# Shaping an antibody against mouse RNA-binding protein 12B-A

Target, from RNA-binding protein 12B-A (Rbm12b1): FYVHLKNLSLNTNKRDLRNLFRDTDLTNDQIKFVYKDERRTRYAFVMFKNQKDYNTALGLHKTVLQYRPVLIDPVSR

Starting antibody Fv: VH: QVQLVQSGAEVKKPGASVKVSCKGSGYTFTDYYMHWVRQAPGQRLEWIGEINPYSGDTKYNQKFKGRVTLTVDISASTAYMELSSLRSEDTAVYYCARDYGYYDAFDIWGQGTLVTVSS VL: DVVMTQSPLSLPVTPGEPASISCRSSQSLVYSEGYTYLSWYLQKPGQSPQLLIYKVSNRDSGVPDRFSGSGSGTDFTLKISRVEAEDVGVYYCMQGTHWPYTFGQGTKVEIK

Here is the predicted structure of the unmutated complex.
Amino acid sequence: FYVHLKNLSLNTNKRDLRNLFRDTDLTNDQIKFVYKDERRTRYAFVMFKNQKDYNTALGLHKTVLQYRPVLIDPVSR
Amino acid sequence: QVQLVQSGAEVKKPGASVKVSCKGSGYTFTDYYMHWVRQAPGQRLEWIGEINPYSGDTKYNQKFKGRVTLTVDISASTAYMELSSLRSEDTAVYYCARDYGYYDAFDIWGQGTLVTVSS
Amino acid sequence: DVVMTQSPLSLPVTPGEPASISCRSSQSLVYSEGYTYLSWYLQKPGQSPQLLIYKVSNRDSGVPDRFSGSGSGTDFTLKISRVEAEDVGVYYCMQGTHWPYTFGQGTKVEIK
């Protein structure tokens, strides 16, 4: 179960994302920031181990993190 | 109000260096890449490089590598471009530009700084 | 470096009529995650460039809806549905997919 995070602050780290998804069982190895030619982007992928956590994460779409609304979209992979 | 304000015009001799400043205001300075772009008279825009103000990481157009240095002063919300070993073909208007990052486009530009290199 | 080629380089227009500017890249601008980093800028006389369109077809905030972008791969178009006097200046495409970022030559739009 993957979600695509968009519009992240360039300063967002894995601890920030664990706090955003604190109602889920999320660890650092489930979080992958996206880079473009070794340049940090505003995208990440997060894998959830079960449907409950995945649905919880999708429900946080547009939650403000570091002054930016985080876009959270499902991924079919 | 988001703004980038650059330092004033400069006249330099060949072989000298120039350091152009770009002060950002109205936004979180460290959350956006800063780019530098120049425009010589009658020429297209030319990308010089970028800096991540949070980490200090830089990336340069290879055309300028070895002659250009990008730095920031986070406490002053100011980016700097230093170009060394100036030549007459370096005469141009130099712009700083903010990269929104999500769009990978330059959404805010400084007013430009004319650098003239003449003997 | 990716070469960006604009056509036409000079575009005299009558106010109220449409205008169309072509931009071609020497390589595909689709990045590995599927996004295409092609943007359009207007440089009005005596001013800095200003962003019009990002990621091919998305208007920047405050850009009138008479501006639209389209295209894919290596071929891109900026259209102005009804040109106004304030639209004069030089239009540039830029690619941000490949290092270094590169610009087209510019298209000068002027009232005839």

The target site is rich in arginine. It combines a charged stretch from Lys36 to Tyr43 with the loop around Asn7 to Asn11, plus Tyr67 and Arg68. Heavy-chain Glu50, Asp99 and Asp104 form salt bridges with target Arg39, while heavy-chain Asp31 pairs with target Arg42 and Arg68. Numbering is sequential along each chain.

All structures and binding effects here are computed and would need experimental confirmation. Each step edits the baseline, the best design so far.

## The heavy-chain CDR3 loop

Step 1. Heavy-chain Tyr100 hydrogen-bonds to target Arg68 and, through its backbone, Arg42, while heavy-chain Asp104 pairs with target Arg39. Does changing Tyr100 to Glu and Asp104 to Tyr improve binding?

Result: No, predicted binding is far worse, and the antibody cannot be placed reliably. Losing a charge partner for Arg39 may contribute, but the edits are not separated.

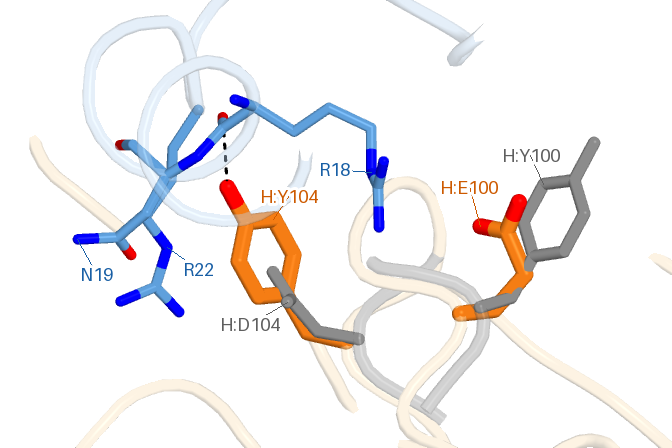
Heavy-chain Asp104 to Tyr and Tyr100 to Glu (old side chains gray, new orange), with the old binder overlaid on the new pose and target Arg18, Asn19 and Arg22 in blue. The close-ups each come from a single predicted structure, whose polar contacts are dashed; the text goes by what most predictions agree on, which may be fewer bonds.

Step 2. Heavy-chain Tyr103, unlike Tyr100, has no lasting target contact. How does changing Tyr100 to Glu and Tyr103 to Gly affect recognition?

Result: Predicted recognition suffers greatly, with no dependable binding position. Glycine may make the loop too flexible.

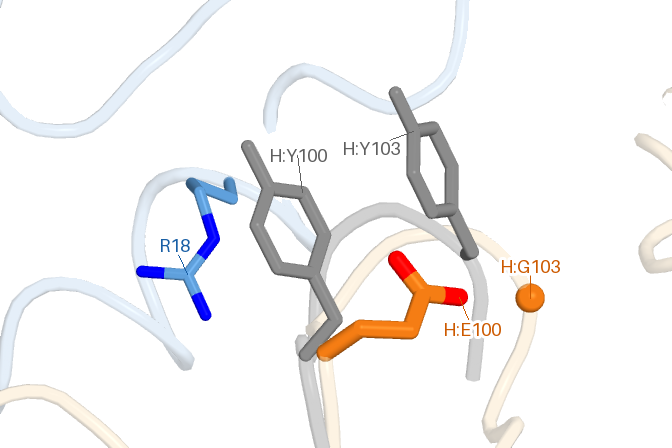
Heavy-chain Tyr100 to Glu and Tyr103 to Gly, with target Arg18 and the old binder overlaid on the new pose.

Step 3. At the same heavy-chain positions, does Tyr100 to Glu with Tyr103 to Ser weaken binding?

Result: No, modelled binding looks unaffected, and the baseline stays. Glu100 keeps the backbone bond to target Arg42 and forms a salt bridge with Arg68, while Ser103 makes no stable contact. Only position 103 differs from step 2, which implicates glycine, perhaps through loop shape.

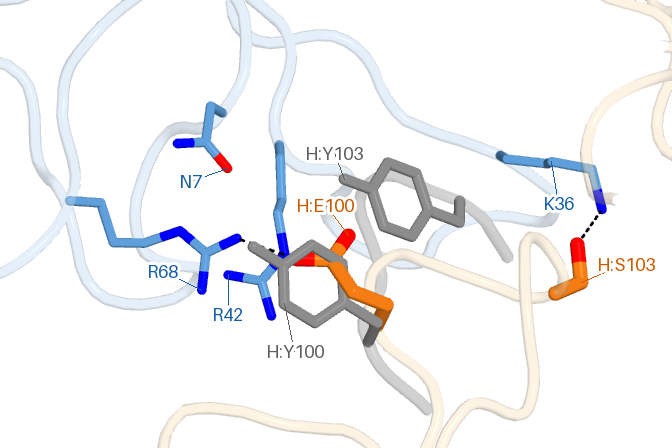
Heavy-chain Tyr100 to Glu and Tyr103 to Ser, with target Asn7, Lys36, Arg42 and Arg68.

Step 4. Heavy-chain Tyr102 rests against target Lys6, Asn7 and Tyr43, and its backbone bonds to Tyr43. Does the antibody become less sticky with heavy-chain Tyr102 to Trp, Tyr100 to Glu and Tyr103 to Gly?

Result: Yes, it is predicted to be far less sticky, and its placement is uncertain. Tryptophan does not rescue the pair from step 2.

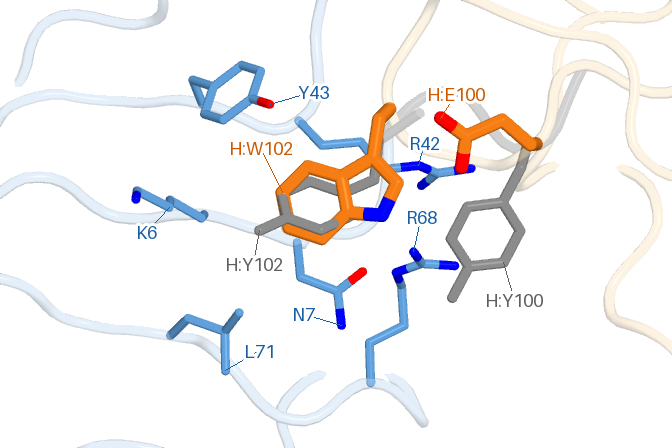
Heavy-chain Tyr102 to Trp and Tyr100 to Glu, with target Lys6, Asn7, Arg42, Tyr43 and Arg68.

## Around heavy-chain CDR2

Step 5. Neither heavy-chain Asp57 nor light-chain Glu33 consistently reaches the target. Are Asp57 to Trp and Glu33 to Asp tolerated without loss of affinity?

Result: Yes, predicted affinity even improves, and both join the baseline. Trp57 lies against target Glu38 and Arg39, while Asp33 remains unengaged. Hydrogen bonds from heavy-chain Lys59 to target Asp37 and heavy-chain Tyr100 to target Arg68 disappear. A broad aromatic ring suits arginine, making Trp57 the likelier contributor, though it is not tested alone.

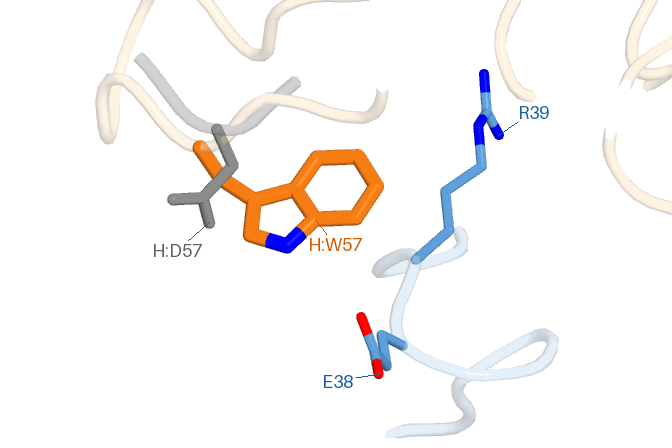
Heavy-chain Asp57 to Trp, with target Glu38 and Arg39.

Step 6. Heavy-chain Trp57 now covers target Glu38 and Arg39, and heavy-chain Tyr100 retains its backbone bond to target Arg42. Does binding improve with Trp57 to Asp, Tyr100 to Asp and light-chain Asp33 to Glu?

Result: No, computed binding is worse. Asp100 keeps the backbone bond, but neither Asp57 nor Glu33 engages the target. Losing the tryptophan surface is a plausible cause.

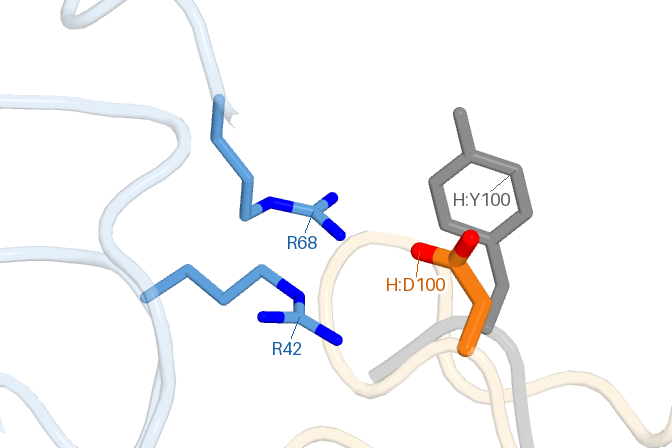
Heavy-chain Tyr100 to Asp, with target Arg42 and Arg68.

Step 7. Heavy-chain Tyr54 leans on target Asn11, and light-chain Lys55 now only grazes target Tyr43. What do Tyr54 to Ser and Lys55 to Gly do to recognition?

Result: Predicted recognition improves, and both edits carry forward. Ser54 brushes target Leu10 and Asn11, and Gly55 has no regular partner. Heavy-chain Tyr102 gains a hydrogen bond to target Asn7 and leaves Lys6. Smaller side chains may let the loops settle better, though the contacts offer no clear explanation.

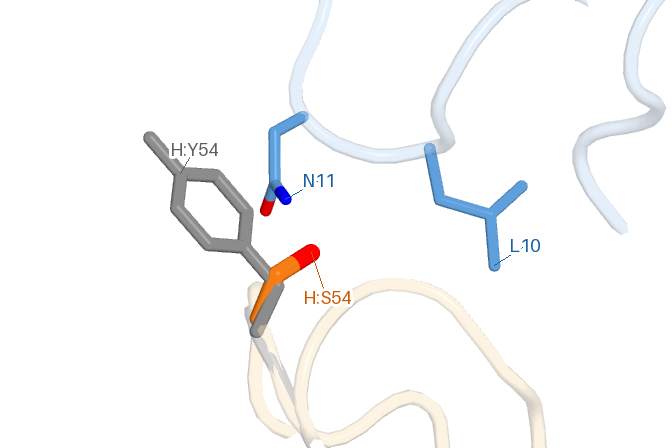
Heavy-chain Tyr54 to Ser, with target Leu10 and Asn11.

## Heavy-chain CDR1 and the light-chain loops

Step 8. Heavy-chain Thr28 and Tyr100 skim target Tyr67 and Arg42 respectively, while light-chain Gly34 has no stable contact. Do Thr28 to Tyr, Tyr100 to Glu and Gly34 to Asp weaken binding?

Result: No, predicted binding is about the same, so the baseline stands. Tyr28 rests on and hydrogen-bonds to target Tyr67, Glu100 still skims Arg42, and Asp34 finds no partner. Heavy-chain Ser54 and Tyr102 also gain contacts, so a busier interface need not be a better one.

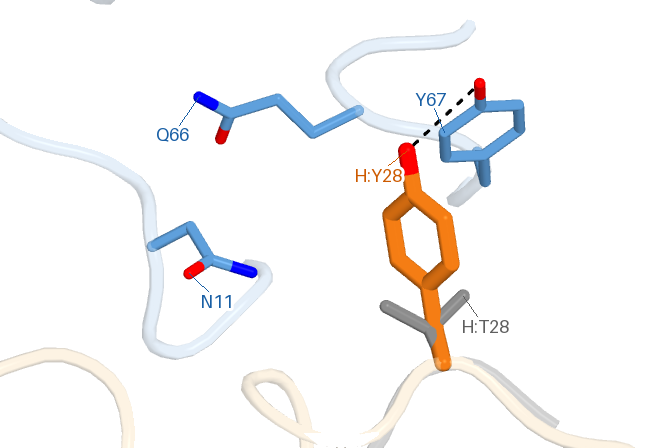
Heavy-chain Thr28 to Tyr, with target Asn11, Gln66 and Tyr67.

Step 9. Light-chain Trp99 sits against target Asp37 and Arg39, its neighbour His98 is unengaged, and heavy-chain Thr28 grazes target Tyr67. Is the antibody less sticky with Trp99 to Tyr, His98 to Arg and Thr28 to Glu?

Result: No, it is modelled as about equally sticky, and nothing is kept. The smaller Tyr99 only brushes target Asp37 and Arg39, while Arg98 and Glu28 make no lasting contact.

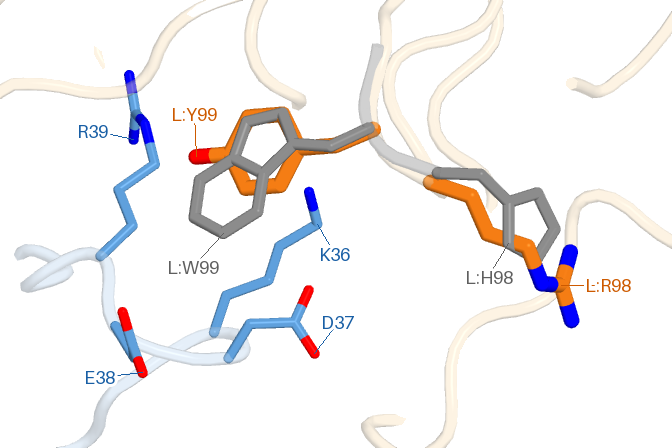
Light-chain Trp99 to Tyr and His98 to Arg, with target Lys36 through Arg39.

Step 10. Starting from the same contacts, are light-chain His98 to Arg and Trp99 to Tyr tolerated by themselves?

Result: Yes, predicted affinity even improves slightly, and both enter the baseline. Tyr99 again touches target Asp37 and Arg39 lightly, and Arg98 stays unengaged, so contacts do not explain the gain. Comparison with step 9 hints at a small cost for heavy-chain Glu28.

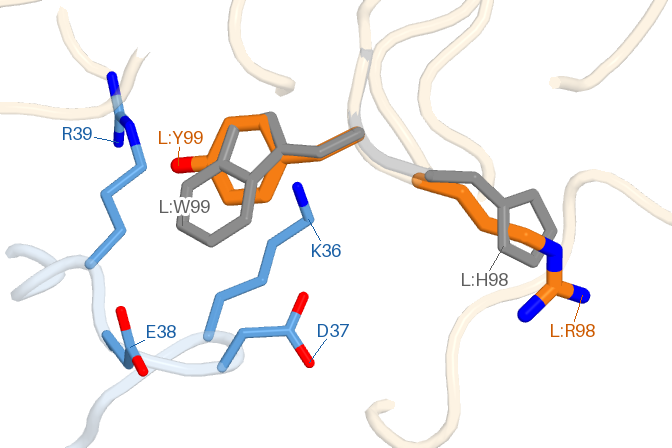
Light-chain Trp99 to Tyr and His98 to Arg, with target Lys36, Asp37, Glu38 and Arg39.

Step 11. Light-chain Tyr35 lies against target Tyr43, whereas light-chain Ser39 has no regular target contact. Do Tyr35 to Asn and Ser39 to Asn improve binding?

Result: No, they make predicted binding worse. Neither asparagine engages the target, and the lost aromatic contact may be responsible.

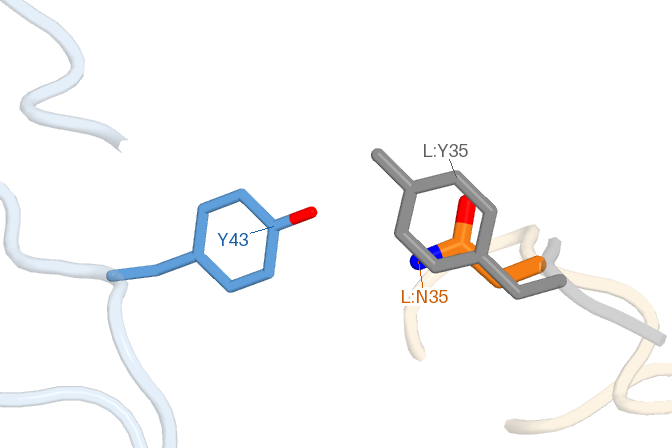
Light-chain Tyr35 to Asn, with target Tyr43.

Step 12. Heavy-chain Thr28 now grazes target Asn11 and Tyr67, and light-chain Gly34 remains unengaged. How does recognition respond to Thr28 to Glu with Gly34 to Asp?

Result: Computed recognition is essentially the same, and the baseline stays. Glu28 just reaches target Asn11, and Asp34 has no stable contact. Neither forms a salt bridge, which may be why extra negative charge adds nothing.

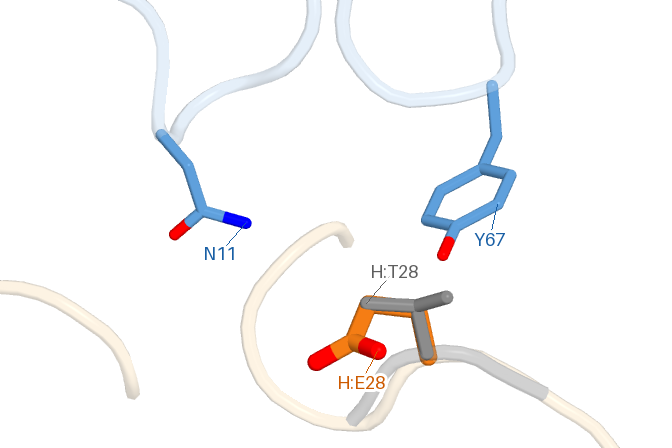
Heavy-chain Thr28 to Glu, with target Asn11 and Tyr67.

Step 13. Of light-chain Tyr35, Ser39 and Asp60, only the first holds a target contact, with Tyr43. Does combining Tyr35 to Asn, Ser39 to Asn and Asp60 to Phe weaken binding?

Result: No, modelled binding looks unaffected, and the edits are not kept. None of the new residues engages the target. Heavy-chain Glu50 settles against target Arg39 and heavy-chain Ser54 bonds to target Asn11, while heavy-chain Tyr102 loses its bond to target Asn7. Phe60 appears to offset the loss in step 11, presumably indirectly.

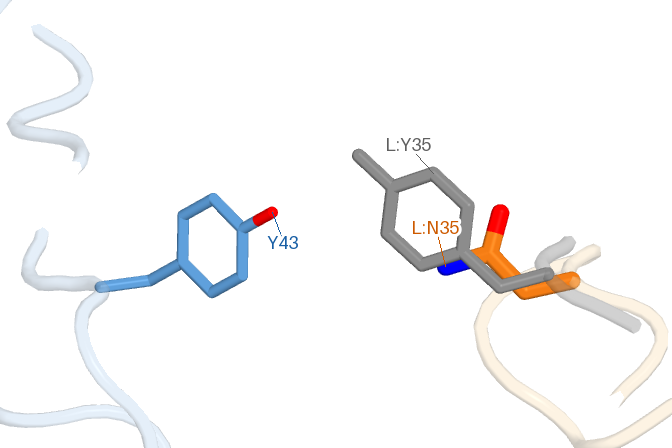
Light-chain Tyr35 to Asn, with target Tyr43.

## The tyrosines of heavy-chain CDR3

Step 14. Heavy-chain Tyr102 hydrogen-bonds to target Asn7 in the baseline. Does Tyr102 to Thr make the antibody less sticky?

Result: No, it is predicted to be about as sticky, and the baseline holds. Thr102 merely brushes target Tyr43, suggesting that the ring and its hydrogen bond are dispensable here.

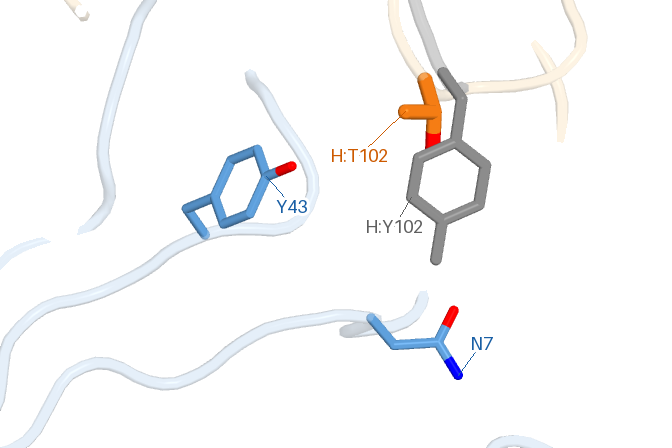
Heavy-chain Tyr102 to Thr, with target Asn7 and Tyr43.

Step 15. Heavy-chain Tyr100 now makes only glancing contact with target Arg42 and Arg68. Is Tyr100 to Glu tolerated alone?

Result: Yes, with predicted affinity roughly unchanged, so the baseline remains. Glu100 bonds to target Arg42 through its backbone, which needs no particular side chain. This suggests that the large losses in steps 1, 2 and 4 depend on the accompanying edits.

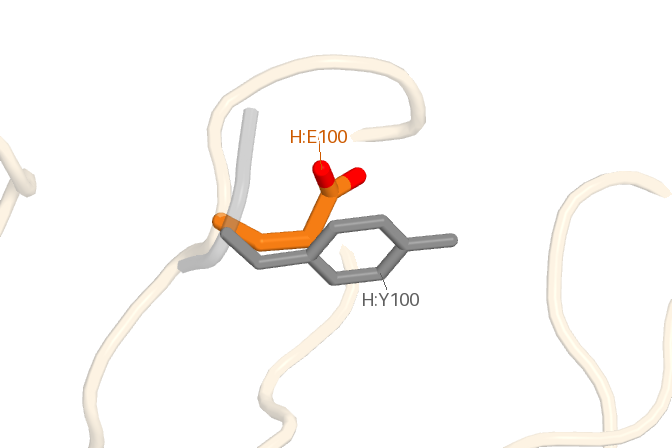
Heavy-chain Tyr100 to Glu, with no target residue near enough to draw.

## The whole interface

The best design comes from step 10: VH: QVQLVQSGAEVKKPGASVKVSCKGSGYTFTDYYMHWVRQAPGQRLEWIGEINPSSGWTKYNQKFKGRVTLTVDISASTAYMELSSLRSEDTAVYYCARDYGYYDAFDIWGQGTLVTVSS VL: DVVMTQSPLSLPVTPGEPASISCRSSQSLVYSDGYTYLSWYLQKPGQSPQLLIYGVSNRDSGVPDRFSGSGSGTDFTLKISRVEAEDVGVYYCMQGTRYPYTFGQGTKVEIK

It carries heavy-chain Tyr54 to Ser and Asp57 to Trp, plus light-chain Glu33 to Asp, Lys55 to Gly, His98 to Arg and Trp99 to Tyr. Predicted binding is far better than at the start, with moderate confidence in the modelled interface.

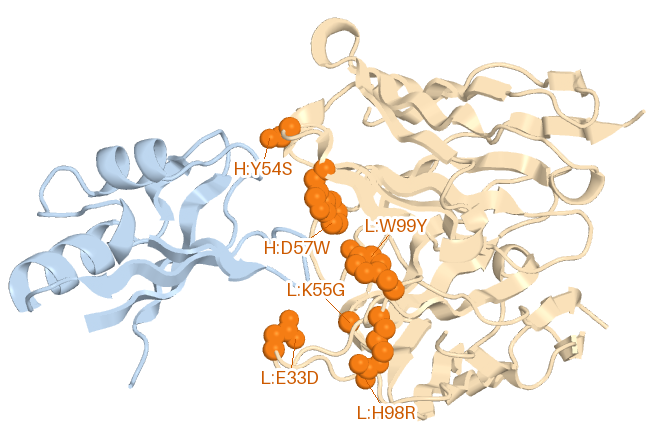
The final complex, with the target pale blue, the antibody pale orange and changed side chains as orange spheres.

The predictions favor acids placed directly against the target's positive charges: heavy-chain Asp31 at Arg42 and Arg68, and heavy-chain Glu50, Asp99 and Asp104 at Arg39, with Asp104 also reaching Lys36. They also favor surrounding aromatics: heavy-chain Tyr33 and Trp57 at target Arg39, light-chain Tyr31 and Tyr37 at target Lys36, and light-chain Tyr35 at target Tyr43. Most of these roles rest on modelled contacts alone.

Small residues at heavy-chain 54 and light-chain 55 are favored as a pair, while heavy-chain 100 accepts Glu and 102 accepts Thr. Extra acids at the rim bring no predicted gain. The predictions argue against glycine at heavy-chain 103 and, less directly, against giving up heavy-chain Asp104 or Trp57, or light-chain Tyr35 without compensation.